# Changing a minibinder against D,D-heptose 1,7-bisphosphate phosphatase

Target sequence: MNSAATEKPAAFLDRDGVINYDDGYIGTRERFRWIPGVVPAIRRLNQAGYLVFIFSNQSGVARGMFSENAVRQLHDWLRGELAKQSARIDDIRYCPHHKDGIVADYIRDCDCRKPKPGMLLDLMRAWPVQRAGSFVVGDKLTDIAAAEAAGLPGYLFSGDDLASFVDRILDEMSQRR

Starting binder sequence: MPEYVNLTKNTTLRVSVDQLAEHIEDKEDFEIVKRFLYKTYPPKEAEKILKEIEKKVKERRKR

The target is D,D-heptose 1,7-bisphosphate phosphatase from Hyphomicrobiales. The site includes a helix bearing Leu141, Ile144, Ala145 and Glu148, a strand from Gly154 to Leu156, nearby loops, and the helical residues Glu172 and Arg176. The binder meets it with an early loop and its first two helices. The binder has 63 residues, so every residue numbered above 100 belongs to the target.

All structures and outcomes here are computed predictions, not measurements. Each variant is made from the best design so far, called the template, and compared with it.

## Asn10Gln

What happens when this amide side chain in the binder's early loop grows by one carbon?

Prediction: The modelled interface improves, and the variant becomes the template. Gln10 keeps the backbone hydrogen bond to Arg176 and also rests against Pro153. The longer reach may explain the gain, although neighbouring contacts shift too, with Thr11 trading its hydrogen bond to Glu172 for contact with Tyr155.

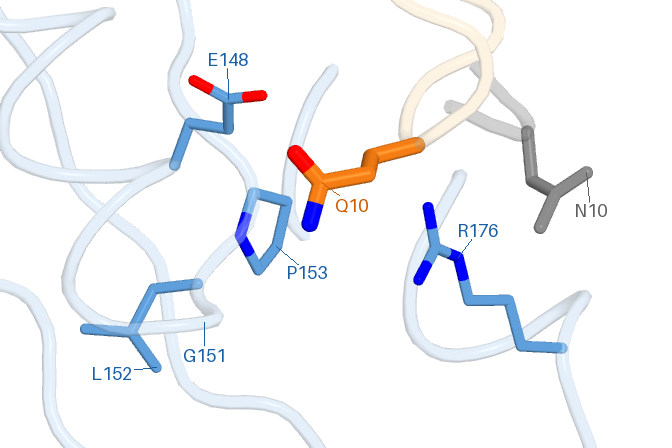
Asn10Gln, with the old side chain in gray, the new one in orange, and target residues including Pro153 and Arg176 in blue. Each close-up shows one of several predicted models, with close polar atoms joined by dashes; the text follows the consensus of the predictions, so the two can differ.

## Ile24Thr/Phe36Ile

How does the binder fare with a polar residue at loop position 24 and no ring at position 36 in helix 2?

Prediction: This variant is inferior by the score. Phe36 lies against Ile144, Ala145 and Glu148, whereas Ile36 only grazes Ile144 and Glu148. Residue 24 hardly reaches Leu141 in either form. Lost packing at 36 is the likelier cause, but the pair cannot establish that.

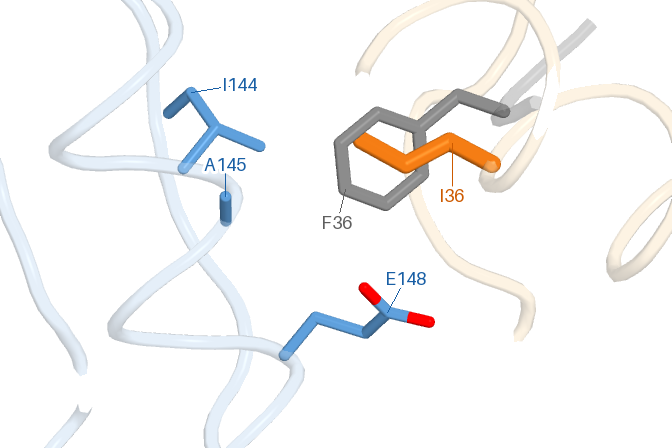
Phe36Ile beside target Ile144, Ala145 and Glu148.

## Leu13His/Gln19Tyr

What follows from placing polar rings in the early loop and helix 1?

Prediction: The modelled interface deteriorates. His13 keeps Tyr155, exchanges Arg168, Ile169 and Glu172 for Phe165, and hydrogen-bonds to the Leu156 backbone. Where Gln19 merely brushes Ser158, Tyr19 contacts Leu156 and Ser158 and bonds to the backbone of Phe157 and Ser158. However, the binder's His23 loses its packing against Asp139, Leu141 and Leu156, which may outweigh those gains.

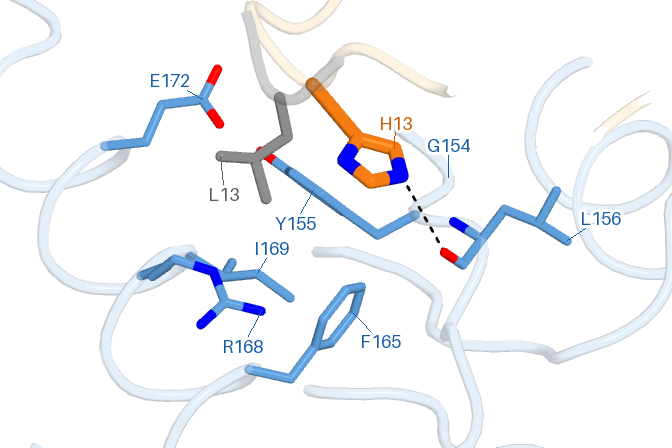
Leu13His with target residues including Tyr155, Leu156 and Phe165.

## Phe36Leu

How does leucine compare with the phenylalanine in helix 2?

Prediction: The two are about level, so the template keeps Phe36. Leu36 stays against Glu148 while losing Ile144 and Ala145, and Gln10 gains a hydrogen bond to the Gly151 backbone. An aromatic ring appears to be dispensable here.

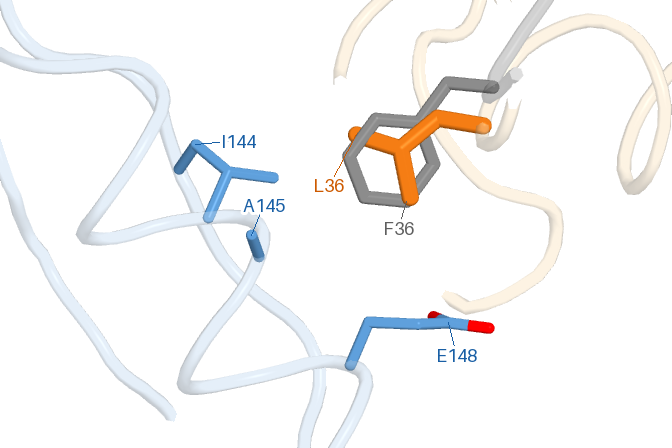
Phe36Leu beside target Ile144, Ala145 and Glu148.

## Ile32Phe

What does a larger hydrophobic side chain do one turn earlier in helix 2?

Prediction: The result is inferior by the score. Phe32 retains the isoleucine's contacts with Leu141, Thr142 and Ala145 and adds Pro115, but the binder's Glu28 loses its own contact with that proline. The ring may be crowding a space that isoleucine already fills adequately.

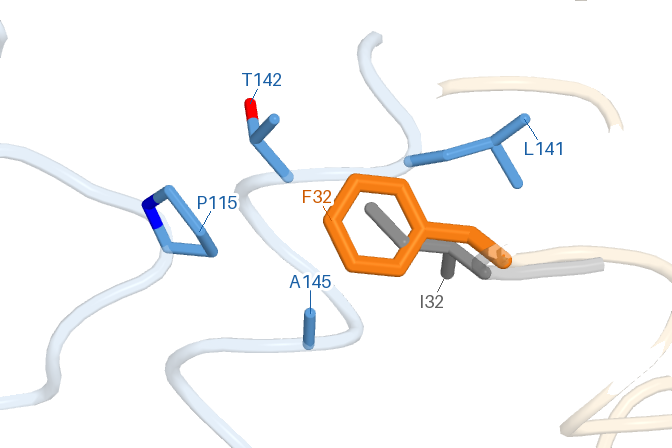
Ile32Phe among target Pro115, Leu141, Thr142 and Ala145.

## Thr12Arg/Phe36Ile

What is the effect of a positive charge in the early loop together with isoleucine at 36?

Prediction: The modelled interface deteriorates. Arg12 keeps the backbone hydrogen bond to Glu172 but loses the one made by the threonine hydroxyl, and no salt bridge replaces it. Ile36 contacts only Ile144. Gln10 also lets go of Pro153 and Arg176, so the cost could lie in the loop, the helix or both.

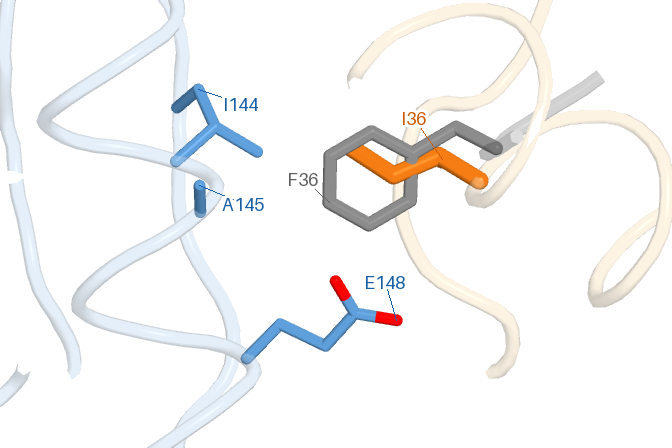
Phe36Ile with target Ile144, Ala145 and Glu148.

## Leu13Gln

What happens if the hydrophobic residue at loop position 13 becomes a flexible amide?

Prediction: The modelled interface improves greatly, and Gln13 joins Gln10 in the template. Leu13 lies against Tyr155, Arg168 and Ile169, with a backbone hydrogen bond to Glu172. Gln13 instead lies along Tyr155 and Leu156 and hydrogen-bonds to the Leu156 backbone, while Thr12 gains packing against Glu172.

An amide is a natural partner for a strand's exposed backbone. His13 bonds there too, so the bond alone does not guarantee a gain. Glutamine may benefit from making it without disturbing His23, though the histidine variant also carries Gln19Tyr.

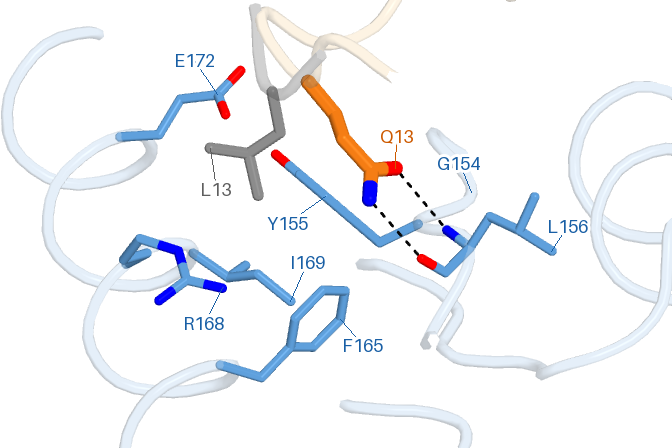
Leu13Gln with target residues including Tyr155, Leu156, Arg168 and Ile169.

## Phe36Ile

How does isoleucine at 36 fare as the only change?

Prediction: It is inferior to the template by the score. Ile36 holds Ile144 but loses Ala145 and Glu148, and new contacts from Leu7 to Ile144 and Leu156 do not compensate. Unlike leucine, isoleucine branches next to the backbone, which may limit its reach toward Glu148 and suit the helix less well.

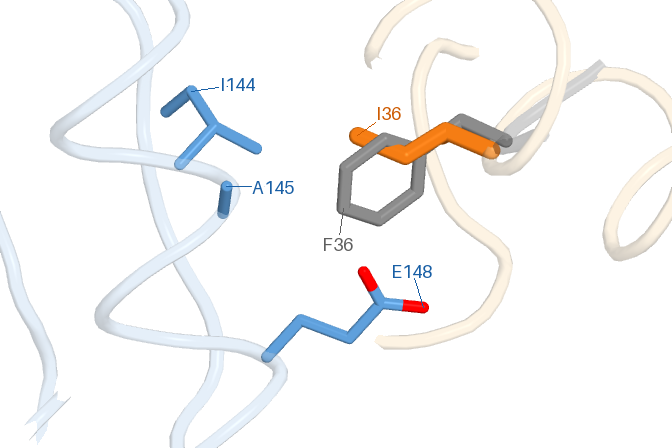
Phe36Ile near target Ile144, Ala145 and Glu148.

## Ile24Leu

Does moving a side-chain branch matter in the loop between helices 1 and 2?

Prediction: The modelled interface deteriorates. Ile24 has only a glancing contact with Leu141, and Leu24 has no lasting contact with the target. So small a difference does not readily explain the result.

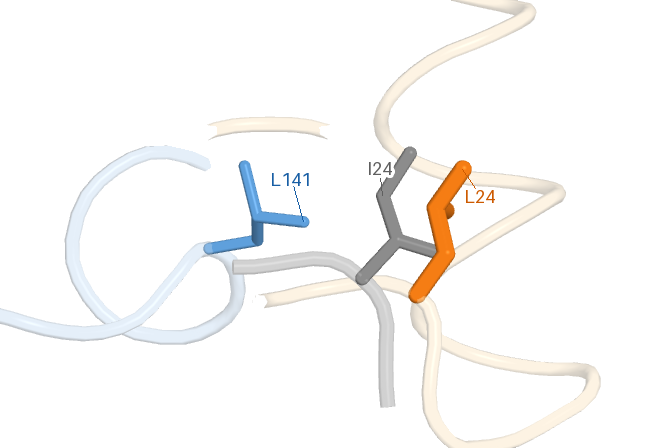
Ile24Leu near target Leu141.

## His23Lys/Lys27Glu

What comes of introducing a lysine in helix 1 while reversing a charge in helix 2?

Prediction: The variant is superior by the score, and both changes enter the template. Lys23 keeps the histidine's hydrogen bond to the Asp139 backbone, adds one to the Phe157 backbone, and lies against Asp139, Leu141 and Leu156. The salt bridge from Glu25 to Lys140, seen in the starting design, appears again.

Lysine plausibly fits because its carbon chain can cover the leucines while its amino group reaches backbone carbonyls. Residue 27 makes no persistent target contact in either form, but neither change is tested alone, so the credit cannot be divided.

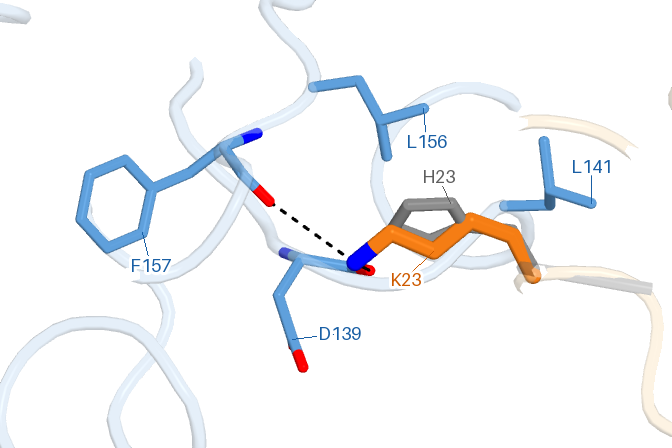
His23Lys among target Asp139, Leu141, Leu156 and Phe157.

## Val33Leu

What does an extra carbon do at position 33 in helix 2?

Prediction: The modelled interface holds about steady, and Val33 stays. Leu33 only skims Leu141, against which valine sits closely, and Lys23 and Asp29 lose their packing there too. Leu7 gains contact with Leu141 and Ile144, perhaps offsetting those losses.

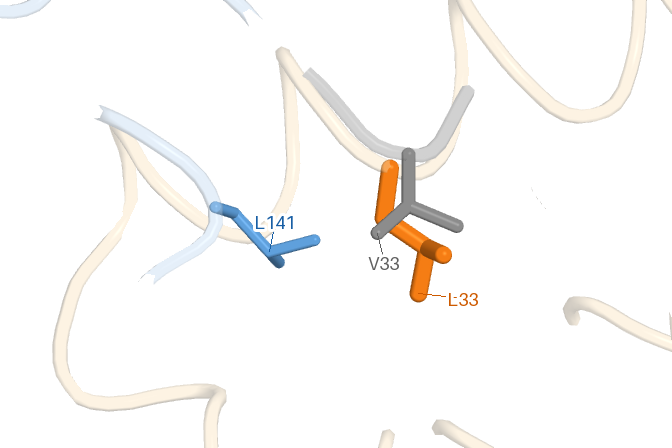
Val33Leu beside target Leu141.

## Thr11Ser/Lys39Arg

How do two conservative changes, in the early loop and helix 2, fare together?

Prediction: By the score, the pair is inferior. Thr11 rests on Pro153 and Tyr155, while Ser11 loses the proline and gains a hydrogen bond to the Gly154 backbone. Arg39 preserves the salt bridge with Glu148. The missing threonine methyl group is a plausible cause, but the arginine cannot be ruled out.

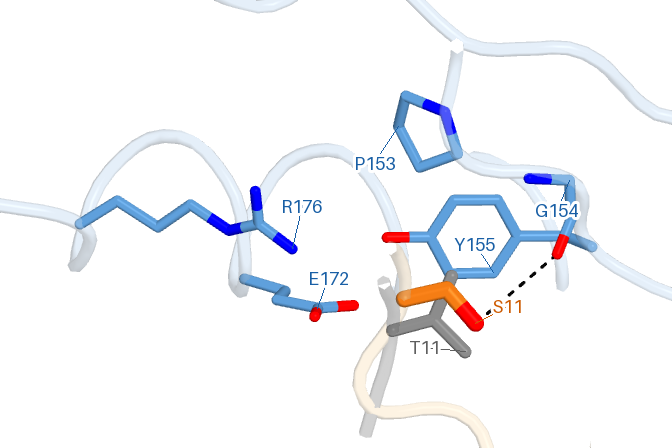
Thr11Ser with target residues including Pro153, Gly154 and Tyr155.

## Glu54Gly

What happens when glycine enters helix 3?

Prediction: The score is essentially unchanged, and the change is not kept. Neither residue has a stable contact with the target. Glycine generally destabilizes helices, but no such cost is evident in this comparison.

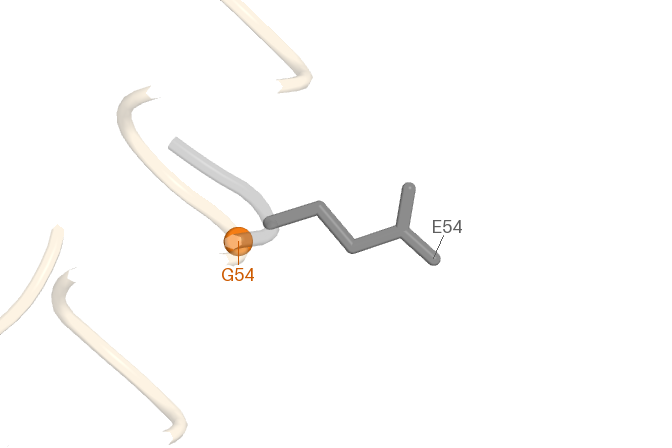
Glu54Gly, with no target residue close enough to be drawn.

## Gln10Leu/Phe36Leu

What is the effect of leucine at both loop position 10 and helical position 36?

Prediction: The variant roughly ties with the template, which stands. Leu10 loses the glutamine's hydrogen bond to the Leu152 backbone but keeps Pro153 and its own backbone bond to Arg176. Leu36 keeps Ile144 and Glu148 while losing Ala145. Reaching Pro153 may matter more at position 10 than having an amide.

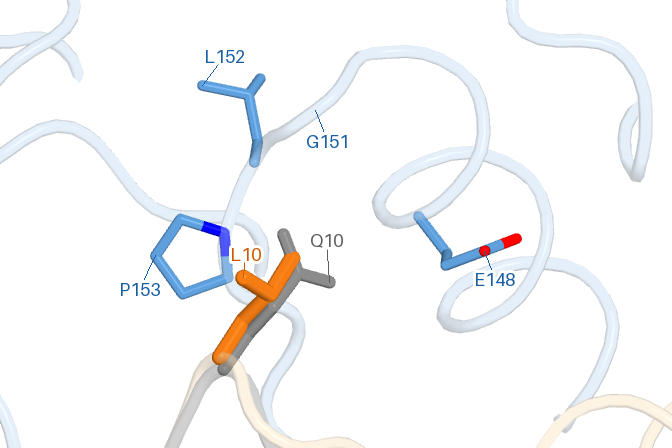
Gln10Leu near target Glu148, Gly151, Leu152 and Pro153.

## Phe36Leu

How does this change fare alone, now that the template carries Gln13, Lys23 and Glu27?

Prediction: Again there is little difference, and Phe36 remains. Leu36 gives up Ala145 but contacts Ile144 and Glu148. Leucine consistently packs against Glu148 and isoleucine does not, which suggests why only leucine is tolerated.

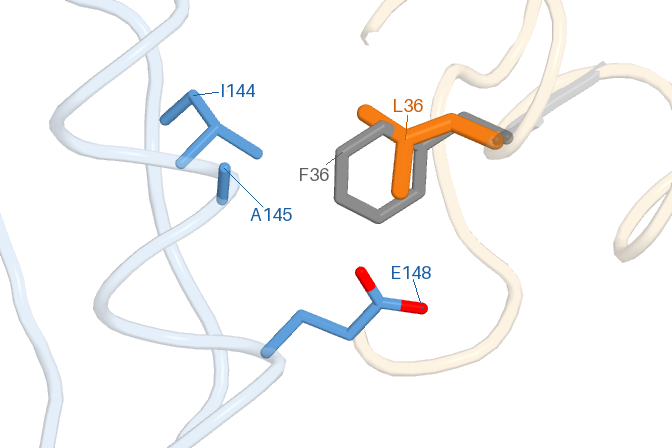
Phe36Leu with target Ile144, Ala145 and Glu148.

## Glu28Gln

Does removing a negative charge early in helix 2 make a difference?

Prediction: The modelled interface is much the same, so Glu28 is retained. Both side chains lean on Pro115, a contact that probably depends on their similar shape more than on charge.

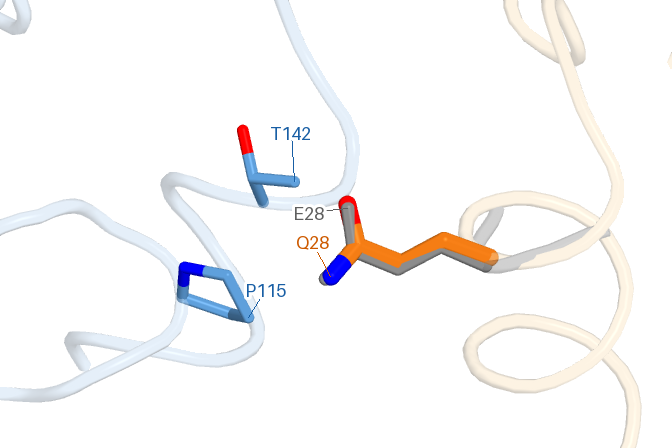
Glu28Gln near target Pro115 and Thr142.

## Glu52Leu

What follows when a glutamate in helix 3 becomes hydrophobic?

Prediction: The variant is comparable by the score and is not adopted. Position 52 does not steadily engage the target before or after. The salt bridge between Glu25 and Lys140 disappears without evident cost, suggesting that it contributes little.

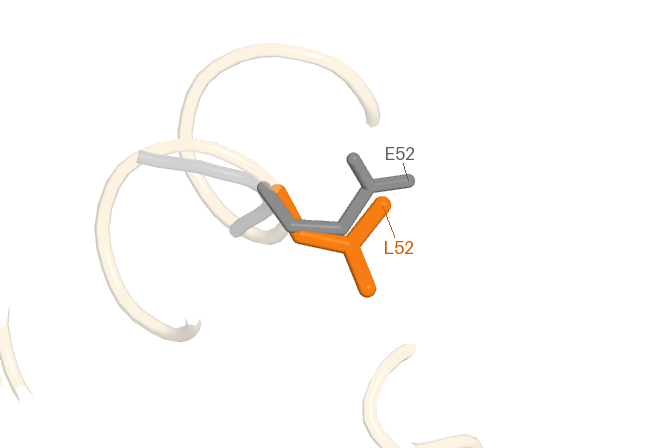
Glu52Leu, with no target residue near enough to show.

## Phe36Leu/Lys55Arg

What if leucine at 36 is paired with a different positive residue in helix 3?

Prediction: The modelled interface neither improves nor deteriorates appreciably, and the template stays. Leu36 again covers Ile144 and Glu148 without Ala145, while neither lysine nor arginine at 55 settles against the target. The outcome matches that of Phe36Leu alone.

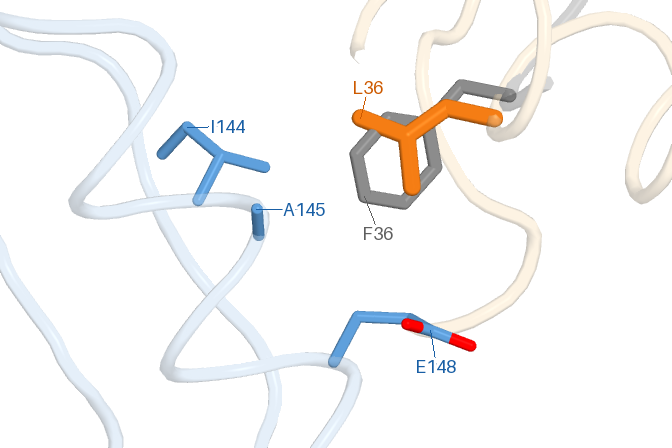
Phe36Leu near target Ile144, Ala145 and Glu148.

## Arg35Tyr

How does a neutral, polar ring compare with arginine in helix 2?

Prediction: They are about equal by the score, and Arg35 stays. Tyr35 replaces the salt bridge to Glu148 with a hydrogen bond and packing against the same residue, apparently a fair exchange. The bridge from Glu25 to Lys140 again drops out.

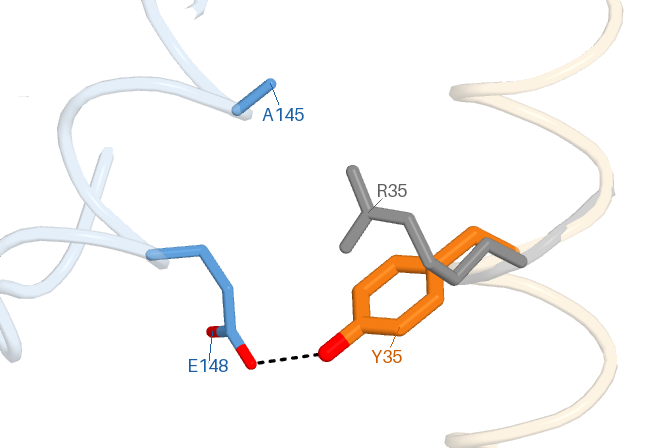
Arg35Tyr beside target Ala145 and Glu148.

## Asn10Gln/Leu13Gln/His23Lys/Lys27Glu

The best design carries these four changes. It is far superior to the starting binder by the score, and its interface is predicted with confidence.

Final binder sequence: MPEYVNLTKQTTQRVSVDQLAEKIEDEEDFEIVKRFLYKTYPPKEAEKILKEIEKKVKERRKR

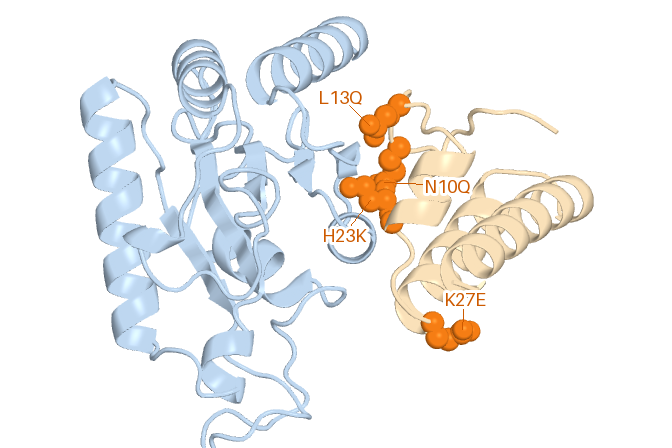
The whole final complex, with the target in pale blue, the binder in pale orange, and side chains that differ from the start as orange spheres.

Against this target, the predictions favor long, flexible side chains that hydrogen-bond to exposed backbone while covering nearby hydrophobic surface. The clearest case is Gln13 at Leu156. Lys23, tested only alongside Glu27, does likewise at Asp139 and Phe157. In the early loop, the favored arrangement also has a residue at 10 that reaches Pro153, with Thr11 on Pro153 and Tyr155 and Thr12 bonded to Glu172.

Along the target helix from Leu141 to Glu148, the predictions favor aliphatic side chains at 32 and 33 and phenylalanine or leucine at 36. Arg35 and Lys39 partner Glu148, though tyrosine serves about as well at 35. The changes tried at 28 and in helix 3 make little difference.

The predictions argue against Ile32Phe, Phe36Ile and Ile24Leu individually, and against Leu13His/Gln19Tyr and Thr11Ser/Lys39Arg as pairs. They also caution against adding bulk that gains a new contact while a neighbour loses its own.